Mutating a nanobody against a bacterial acylphosphatase

The starting design was a 123-residue nanobody (VHH) that sat against a largely helical face of a bacterial acylphosphatase. All structures and changes in binding described here came from computer prediction, with nothing measured at the bench.

Target sequence: MSVNEAHIRVHLWIRGRVQGVFFRQSTWQRAQAIGGLRGWVRNLPDGRVEVLAQGTAPAVEALVTFCRQGPPQARVDQLERQDESPRADLAPFDMIA

Starting design: QVQLVESGGGLVQAGGSLRLSCTASGRTISTDDVAWFRQAPGKERDRVSAIFGGGGVTWYHDSVKGRFTISRDNAKNTVYLQMNSLKPEDTAVYYCAAGKIVVGTGPSSYKYWGQGTQVTVSS

The two are predicted to dock like this:
Amino acid sequence: MSVNEAHIRVHLWIRGRVQGVFFRQSTWQRAQAIGGLRGWVRNLPDGRVEVLAQGTAPAVEALVTFCRQGPPQARVDQLERQDESPRADLAPFDMIA
Amino acid sequence: QVQLVESGGGLVQAGGSLRLSCTASGRTISTDDVAWFRQAPGKERDRVSAIFGGGGVTWYHDSVKGRFTISRDNAKNTVYLQMNSLKPEDTAVYYCAAGKIVVGTGPSSYKYWGQGTQVTVSS
């Protein structure tokens, strides 16, 4: 299902006050609300949040829009985005360690 | 003052169709996340369908996939729910709910609510 031209894959690194503010959990909840997304979100040891998301362009962009803002307690100072070719290697969107 | 107003409910025979409308005033909902919820007597308010702001991505509960279609008309500040092949179990009060960049799927995730419109499907 996941590796046709209609799907995109994006890799995000999010910097700011983004850990300890429910960013990871809220990203997961947003992905569940949207549906149809594969990938993951995790906290990095250096204080960033990392997201890998794959799905239709509208679904992925809806998740990216959330990540630019973050949950109410967060402050997003920078979001780095890398577009990647979609691959059939991701589970349904979830939080990972 | 933000107001969401649902319309289009009514009585319909099983197999029939209805189109619900949710029109907003006091707020432009063209980039909001908007969902339809329904509540049958004695049951909780459940999300039936959603449309997510900006991109037009949609979501449907499994019980309505293939029968219901959510859509948005930004010129009219209105979201629609086209309900086809209606069944008696679709009988409920249908509510429009909206918020900016909603996280989660439950009613507490949405800030703005309409008053509801009754849909009754007779067997």

Residues are numbered sequentially along each chain, not by an antibody scheme. In the binder's CDR1, D33 formed a salt bridge with target R30, while framework residue R47 hydrogen-bonded to the backbone of target A33. In CDR2, F52 lay against target A33 and I34, and V57 against I34, P58 and A59. In CDR3, I101 rested on target F66, V103 on R30 and F66, and T105 on A33, while the V102 backbone hydrogen-bonded to R30. Each mutation was made in the best design so far, initially this one.

The first design carried D33Y, and predicted binding deteriorated relative to the start. The aspartate had paired with target R30, and with tyrosine the complex could not be modelled reliably. A bulky, neutral ring cannot form a salt bridge, which may explain the loss.

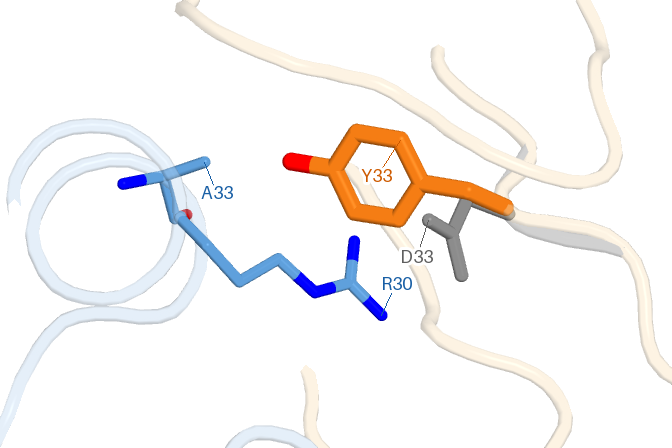
D33Y laid onto the earlier design's pose, with the old side chain in gray, the new one in orange and target R30 and A33 in blue. In every panel, a dashed line is a polar contact in that particular model; some don't hold up in repeat predictions, and the text doesn't count them.

V102P, in CDR3, was expected to lower affinity for the target. The valine's backbone had hydrogen-bonded to target R30, and the variant found no dependable binding position. Proline restricts the backbone and lacks an amide hydrogen, so it may have disturbed the loop geometry behind that bond.

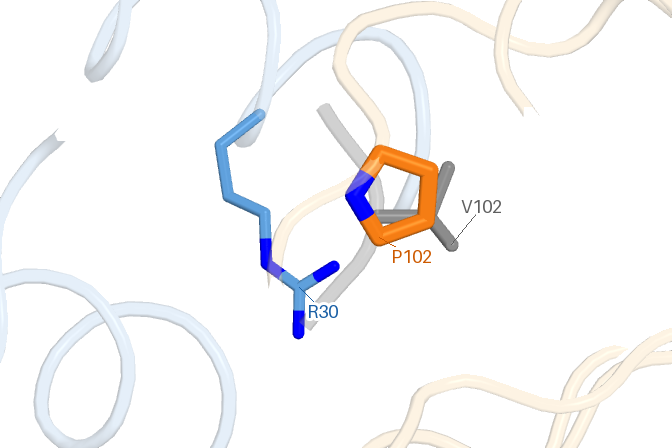
V102P beside target R30.

The I101L variant performed far better than the starting design in the prediction. Isoleucine had rested on target F66, whereas leucine reached both F66 and Q69, although binder T105 lost its packing against target A33. Leucine branches one carbon farther from the backbone, which probably suited the shape of this patch on the target helix. I101L was carried forward.

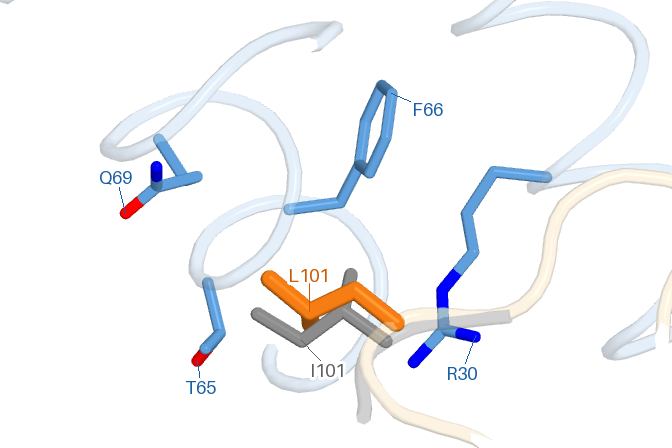
I101L among target R30, T65, F66 and Q69.

The G104Q variant probably bound much worse, according to the model. The glycine had made a backbone-to-backbone hydrogen bond with target Q29, while glutamine only grazed Q29 and A33. Binder T105 regained its packing against target A33, and binder R47 lost its own. So close an approach between main chains may leave little room for a side chain.

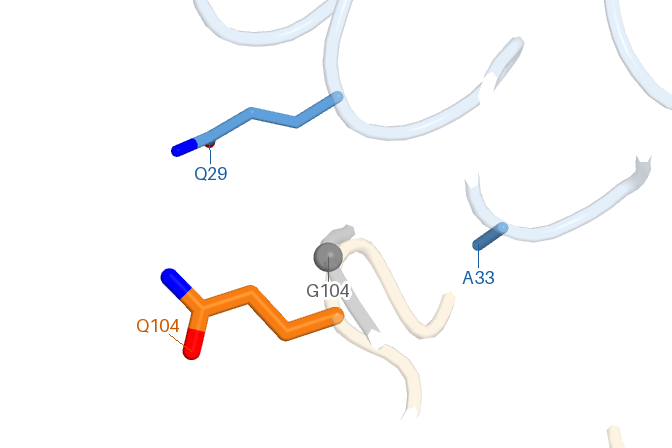
G104Q next to target Q29 and A33.

Versus the best design so far, L101V was predicted to bind far worse. Leucine had covered target F66 and Q69, and valine gave no trustworthy arrangement of the complex. It is also hydrophobic but is shorter, and presumably could not span the same surface.

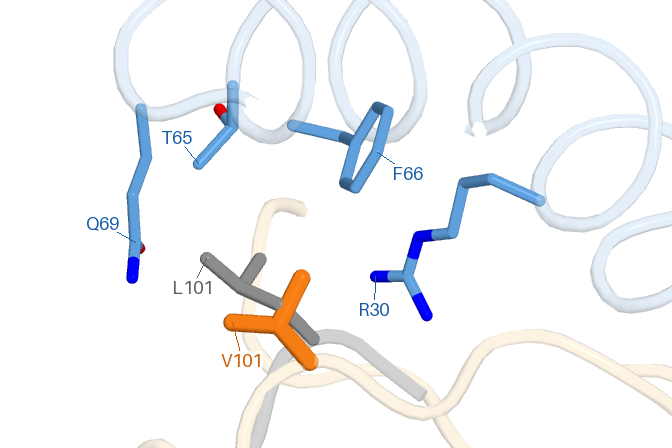
L101V with target R30, T65, F66 and Q69.

Following F52Y in CDR2, the modelled binder held the target much more weakly. Phenylalanine had lain against target A33 and I34, and the tyrosine variant could not be placed with confidence. The added hydroxyl may have been hard to accommodate on this nonpolar patch.

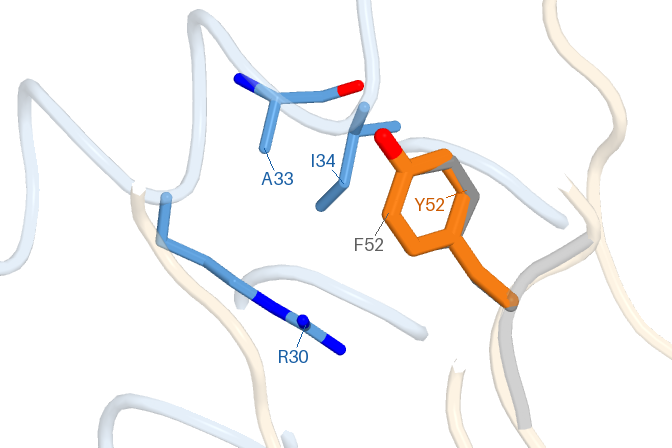
F52Y laid onto the earlier design's pose, near target R30, A33 and I34.

With F52L, predicted binding deteriorated sharply. The ring's contacts with target A33 and I34 again gave way to an uncertain complex. Leucine is nonpolar, so hydrophobic character alone did not appear to be enough here.

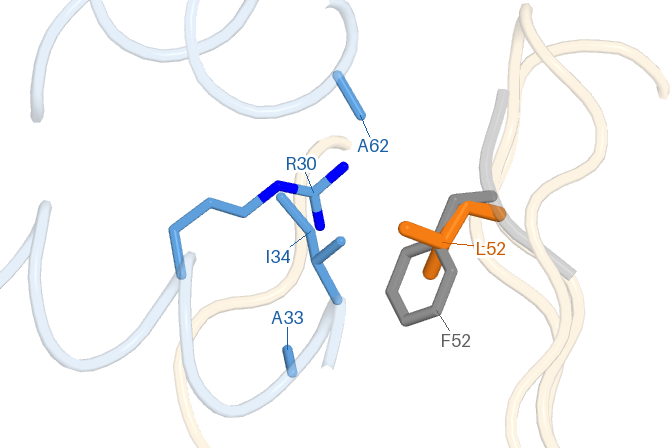
F52L facing target R30, A33, I34 and A62.

T105P, in CDR3, was expected to lower affinity greatly. In the best design so far, the threonine only brushed target Q32 and A33. Proline settled against A33, while binder V103 gained contact with target S26 and lost its packing against R30. The rigid ring may have shifted the loop at a cost that its own contact did not repay.

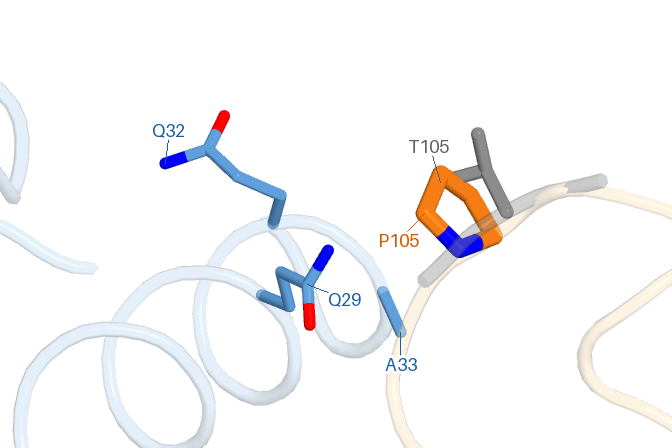
T105P alongside target Q29, Q32 and A33.

The G104T variant performed far worse than the best design so far in the model. Where glycine had bonded to the backbone of target Q29, threonine left the binding position unresolved. Like the glutamine result, this suggested a need for glycine's small size or backbone freedom.

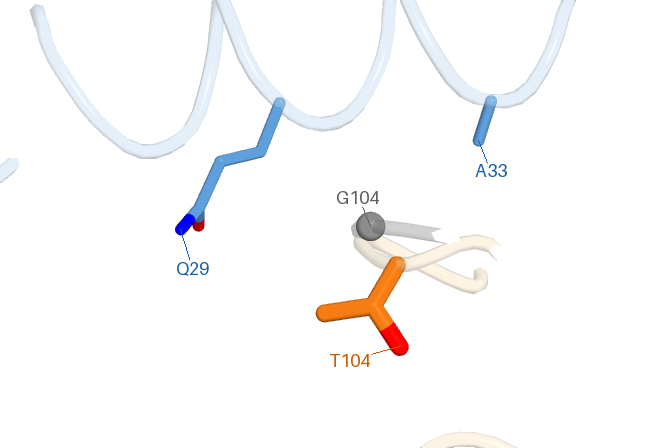
G104T near target Q29 and A33.

The T105D variant probably bound worse, going by the prediction. Threonine's light touch on target Q32 and A33 gave way to an aspartate with no consistent target contact, and binder V103 again came off target R30. The new charge found no partner, and the change appeared to affect the rest of the loop.

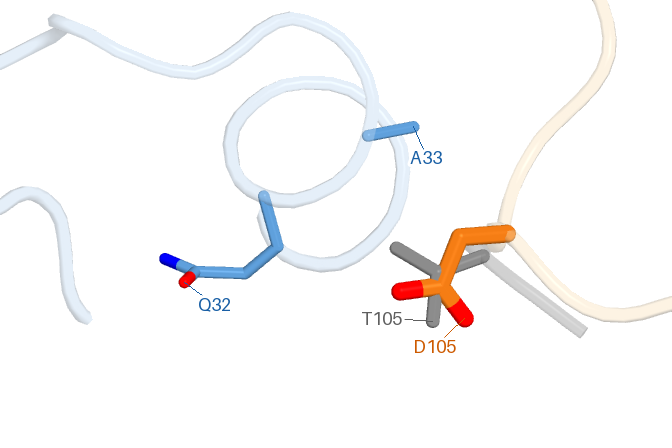
T105D beside target Q32 and A33.

Versus the best design so far, G104R was computed to bind far worse. No reliable complex emerged to replace the one in which glycine bonded to target Q29. Long, branched and charged replacements had all fared badly, pointing to the loss of glycine itself as the likely cause.

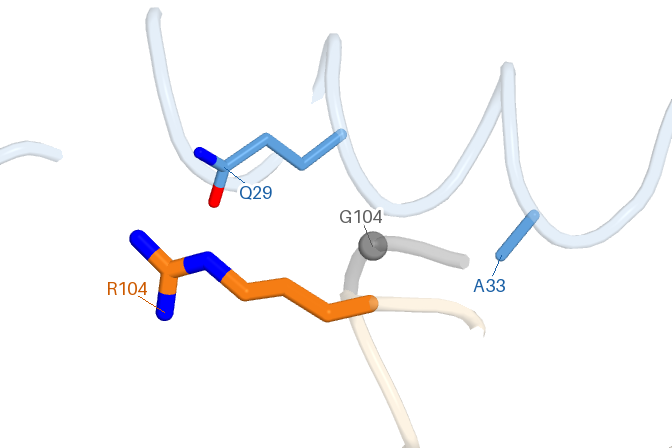
G104R with target Q29 and A33.

Following D33N, the binder was predicted to hold the target much more weakly. Asparagine is close to aspartate in size but cannot form the salt bridge with target R30, and the modelled position became uncertain. Together with D33Y, this suggested that the negative charge mattered.

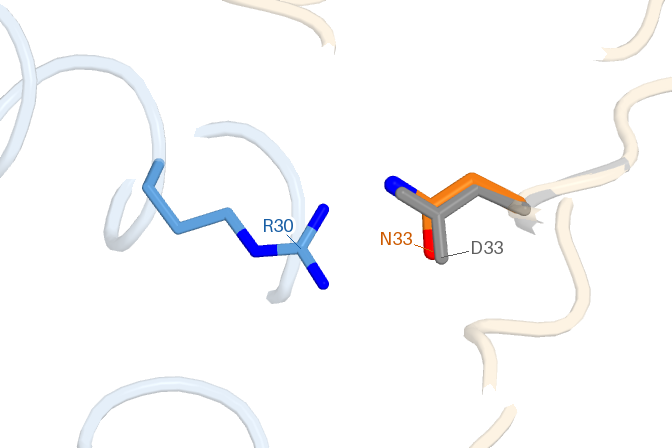
D33N laid onto the earlier design's pose, beside target R30.

With F52I, predicted binding improved. Phenylalanine had contacted target A33 and I34, whereas isoleucine kept only I34, and binder T105 now nestled against target Q32. The compact side chain, branched next to the backbone, may have let the nanobody seat differently, though the contacts did not explain why it fared so unlike leucine. F52I was kept alongside I101L.

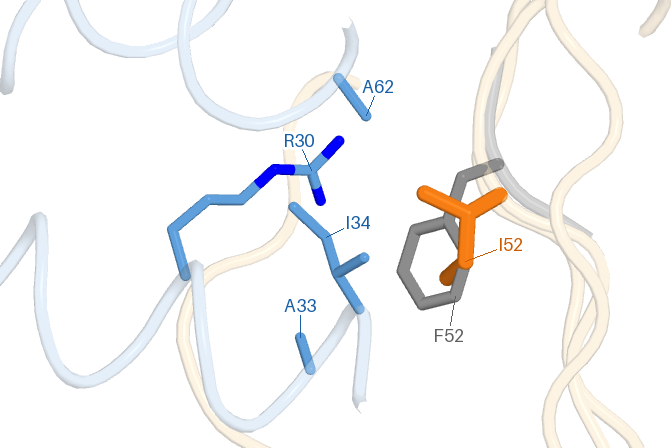
F52I among target R30, A33, I34 and A62.

L101Y was expected to lower affinity greatly. Tyrosine retained leucine's contacts with target F66 and Q69 and added T65, so lost contacts did not account for the result. Read with the isoleucine and valine results, it suggested that a precise fit mattered more than the extent of surface touched.

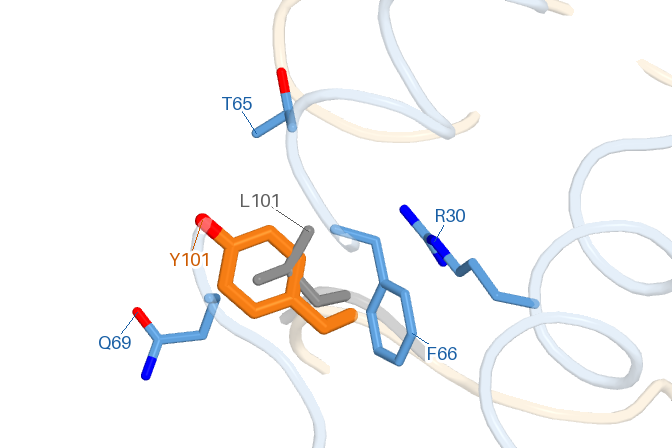
L101Y against target R30, T65, F66 and Q69.

The I52M variant performed worse than the best design so far in the prediction. Both side chains lay against target I34, so the contacts offered no explanation. Methionine is longer and more flexible, and may have filled the space less snugly.

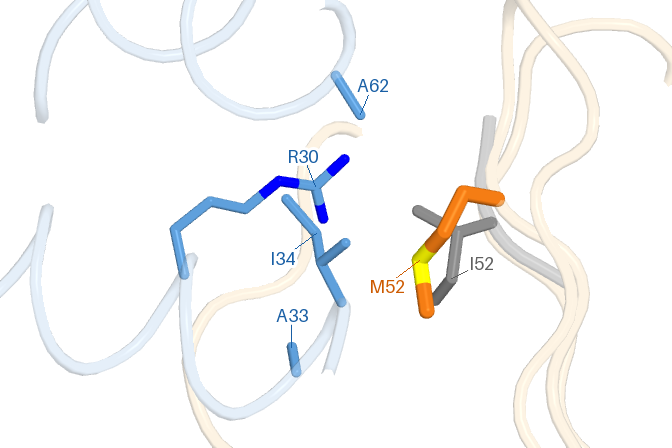
I52M near target R30, A33, I34 and A62.

The T105S variant probably bound much worse, by the model's estimate. Threonine now rested on target Q32, while serine only skimmed Q32 and A33. Serine keeps the hydroxyl but lacks the methyl group, which may have supplied the packing or steadied the loop.

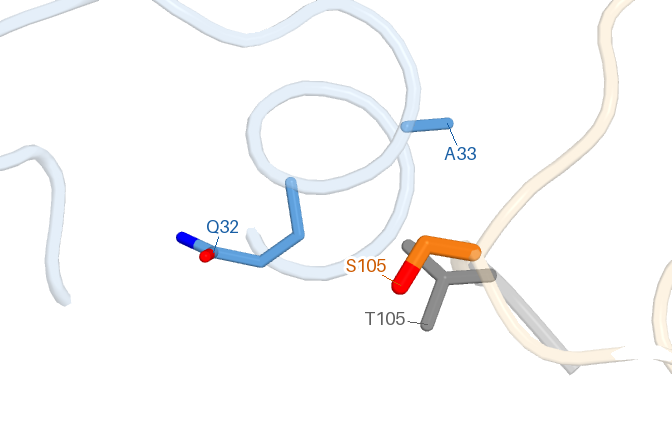
T105S next to target Q32 and A33.

Versus the best design so far, V57S in CDR2 was predicted to bind better. Serine lay against target P58 and A59 just as valine had, leaving the gain unexplained by contacts. A smaller, polar side chain may simply have been easier to accommodate at the start of that target helix. V57S was carried forward with I101L and F52I.

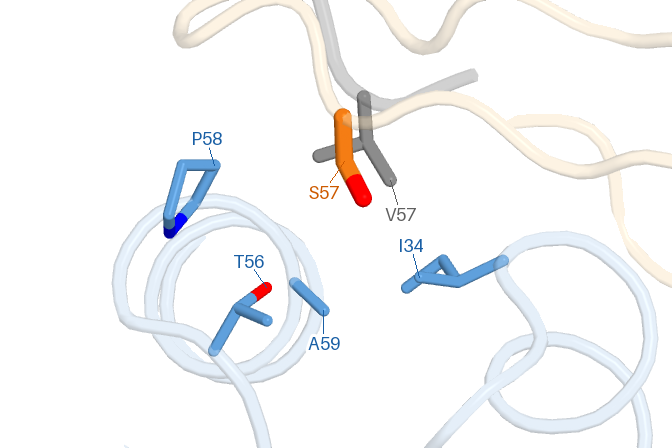
V57S with target I34, T56, P58 and A59.

Following V103E in CDR3, the binder was expected to hold the target much more weakly. Valine had sat among target Q29, R30 and F66, and the glutamate variant yielded no credible binding position. Although R30 offered an opposite charge, placing a carboxylate against F66 probably cost more than any pairing could return.

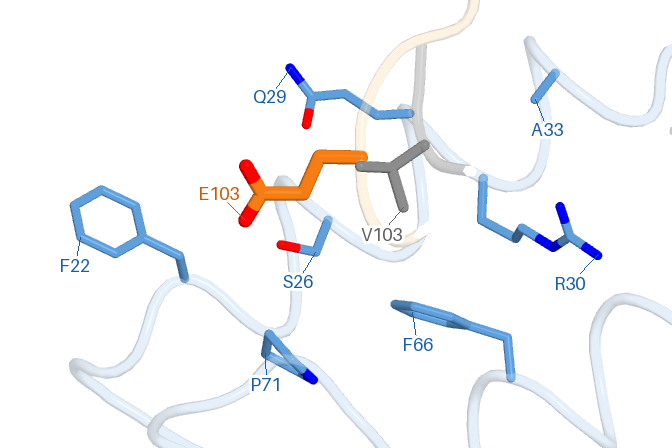
V103E laid onto the earlier design's pose, with target residues including Q29, R30 and F66.

The best design overall was F52I/V57S/I101L. It was predicted to bind far better than the start, and its interface was modelled with confidence.

Final design: QVQLVESGGGLVQAGGSLRLSCTASGRTISTDDVAWFRQAPGKERDRVSAIIGGGGSTWYHDSVKGRFTISRDNAKNTVYLQMNSLKPEDTAVYYCAAGKLVVGTGPSSYKYWGQGTQVTVSS

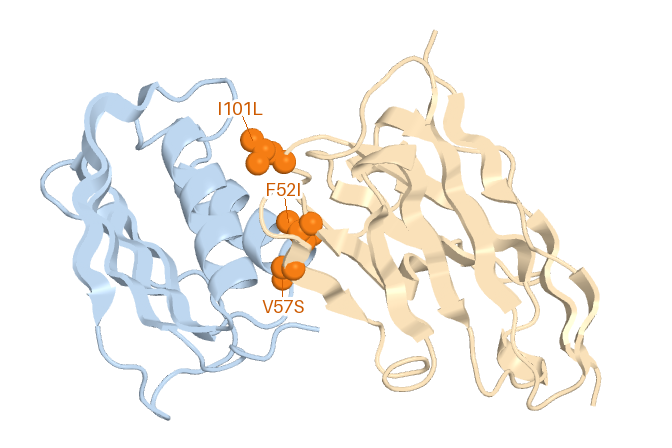
The whole final complex, with the target in pale blue, the binder in pale orange and the side chains that differ from the start as orange spheres.

The predictions favored a binder built around target R30 and the neighboring F66. R30 was met by the negative charge of binder D33, the backbone of V102 and the small nonpolar side chain of V103. Target F66 and Q69 were best served by leucine at binder position 101, the largest single gain. Glycine at 104 allowed the backbone bond to target Q29, and threonine at 105 rested against Q32. In CDR2, isoleucine at 52 was the preferred partner for target I34, and serine was preferred to valine at 57, beside P58 and A59. Binder R47 bonded to the backbone of target Q32 and A33 but was never mutated, so its importance remained untested.

The predictions disfavored neutral replacements for binder D33, proline at 102 or 105, acidic residues at 103 or 105, and every side chain tried at 104. They also argued against treating similar residues as interchangeable: leucine, tyrosine or methionine at 52, valine or tyrosine at 101, and serine at 105 all lowered expected binding. On this face of the target, the model appeared to reward side chains of closely matched shape more than added bulk.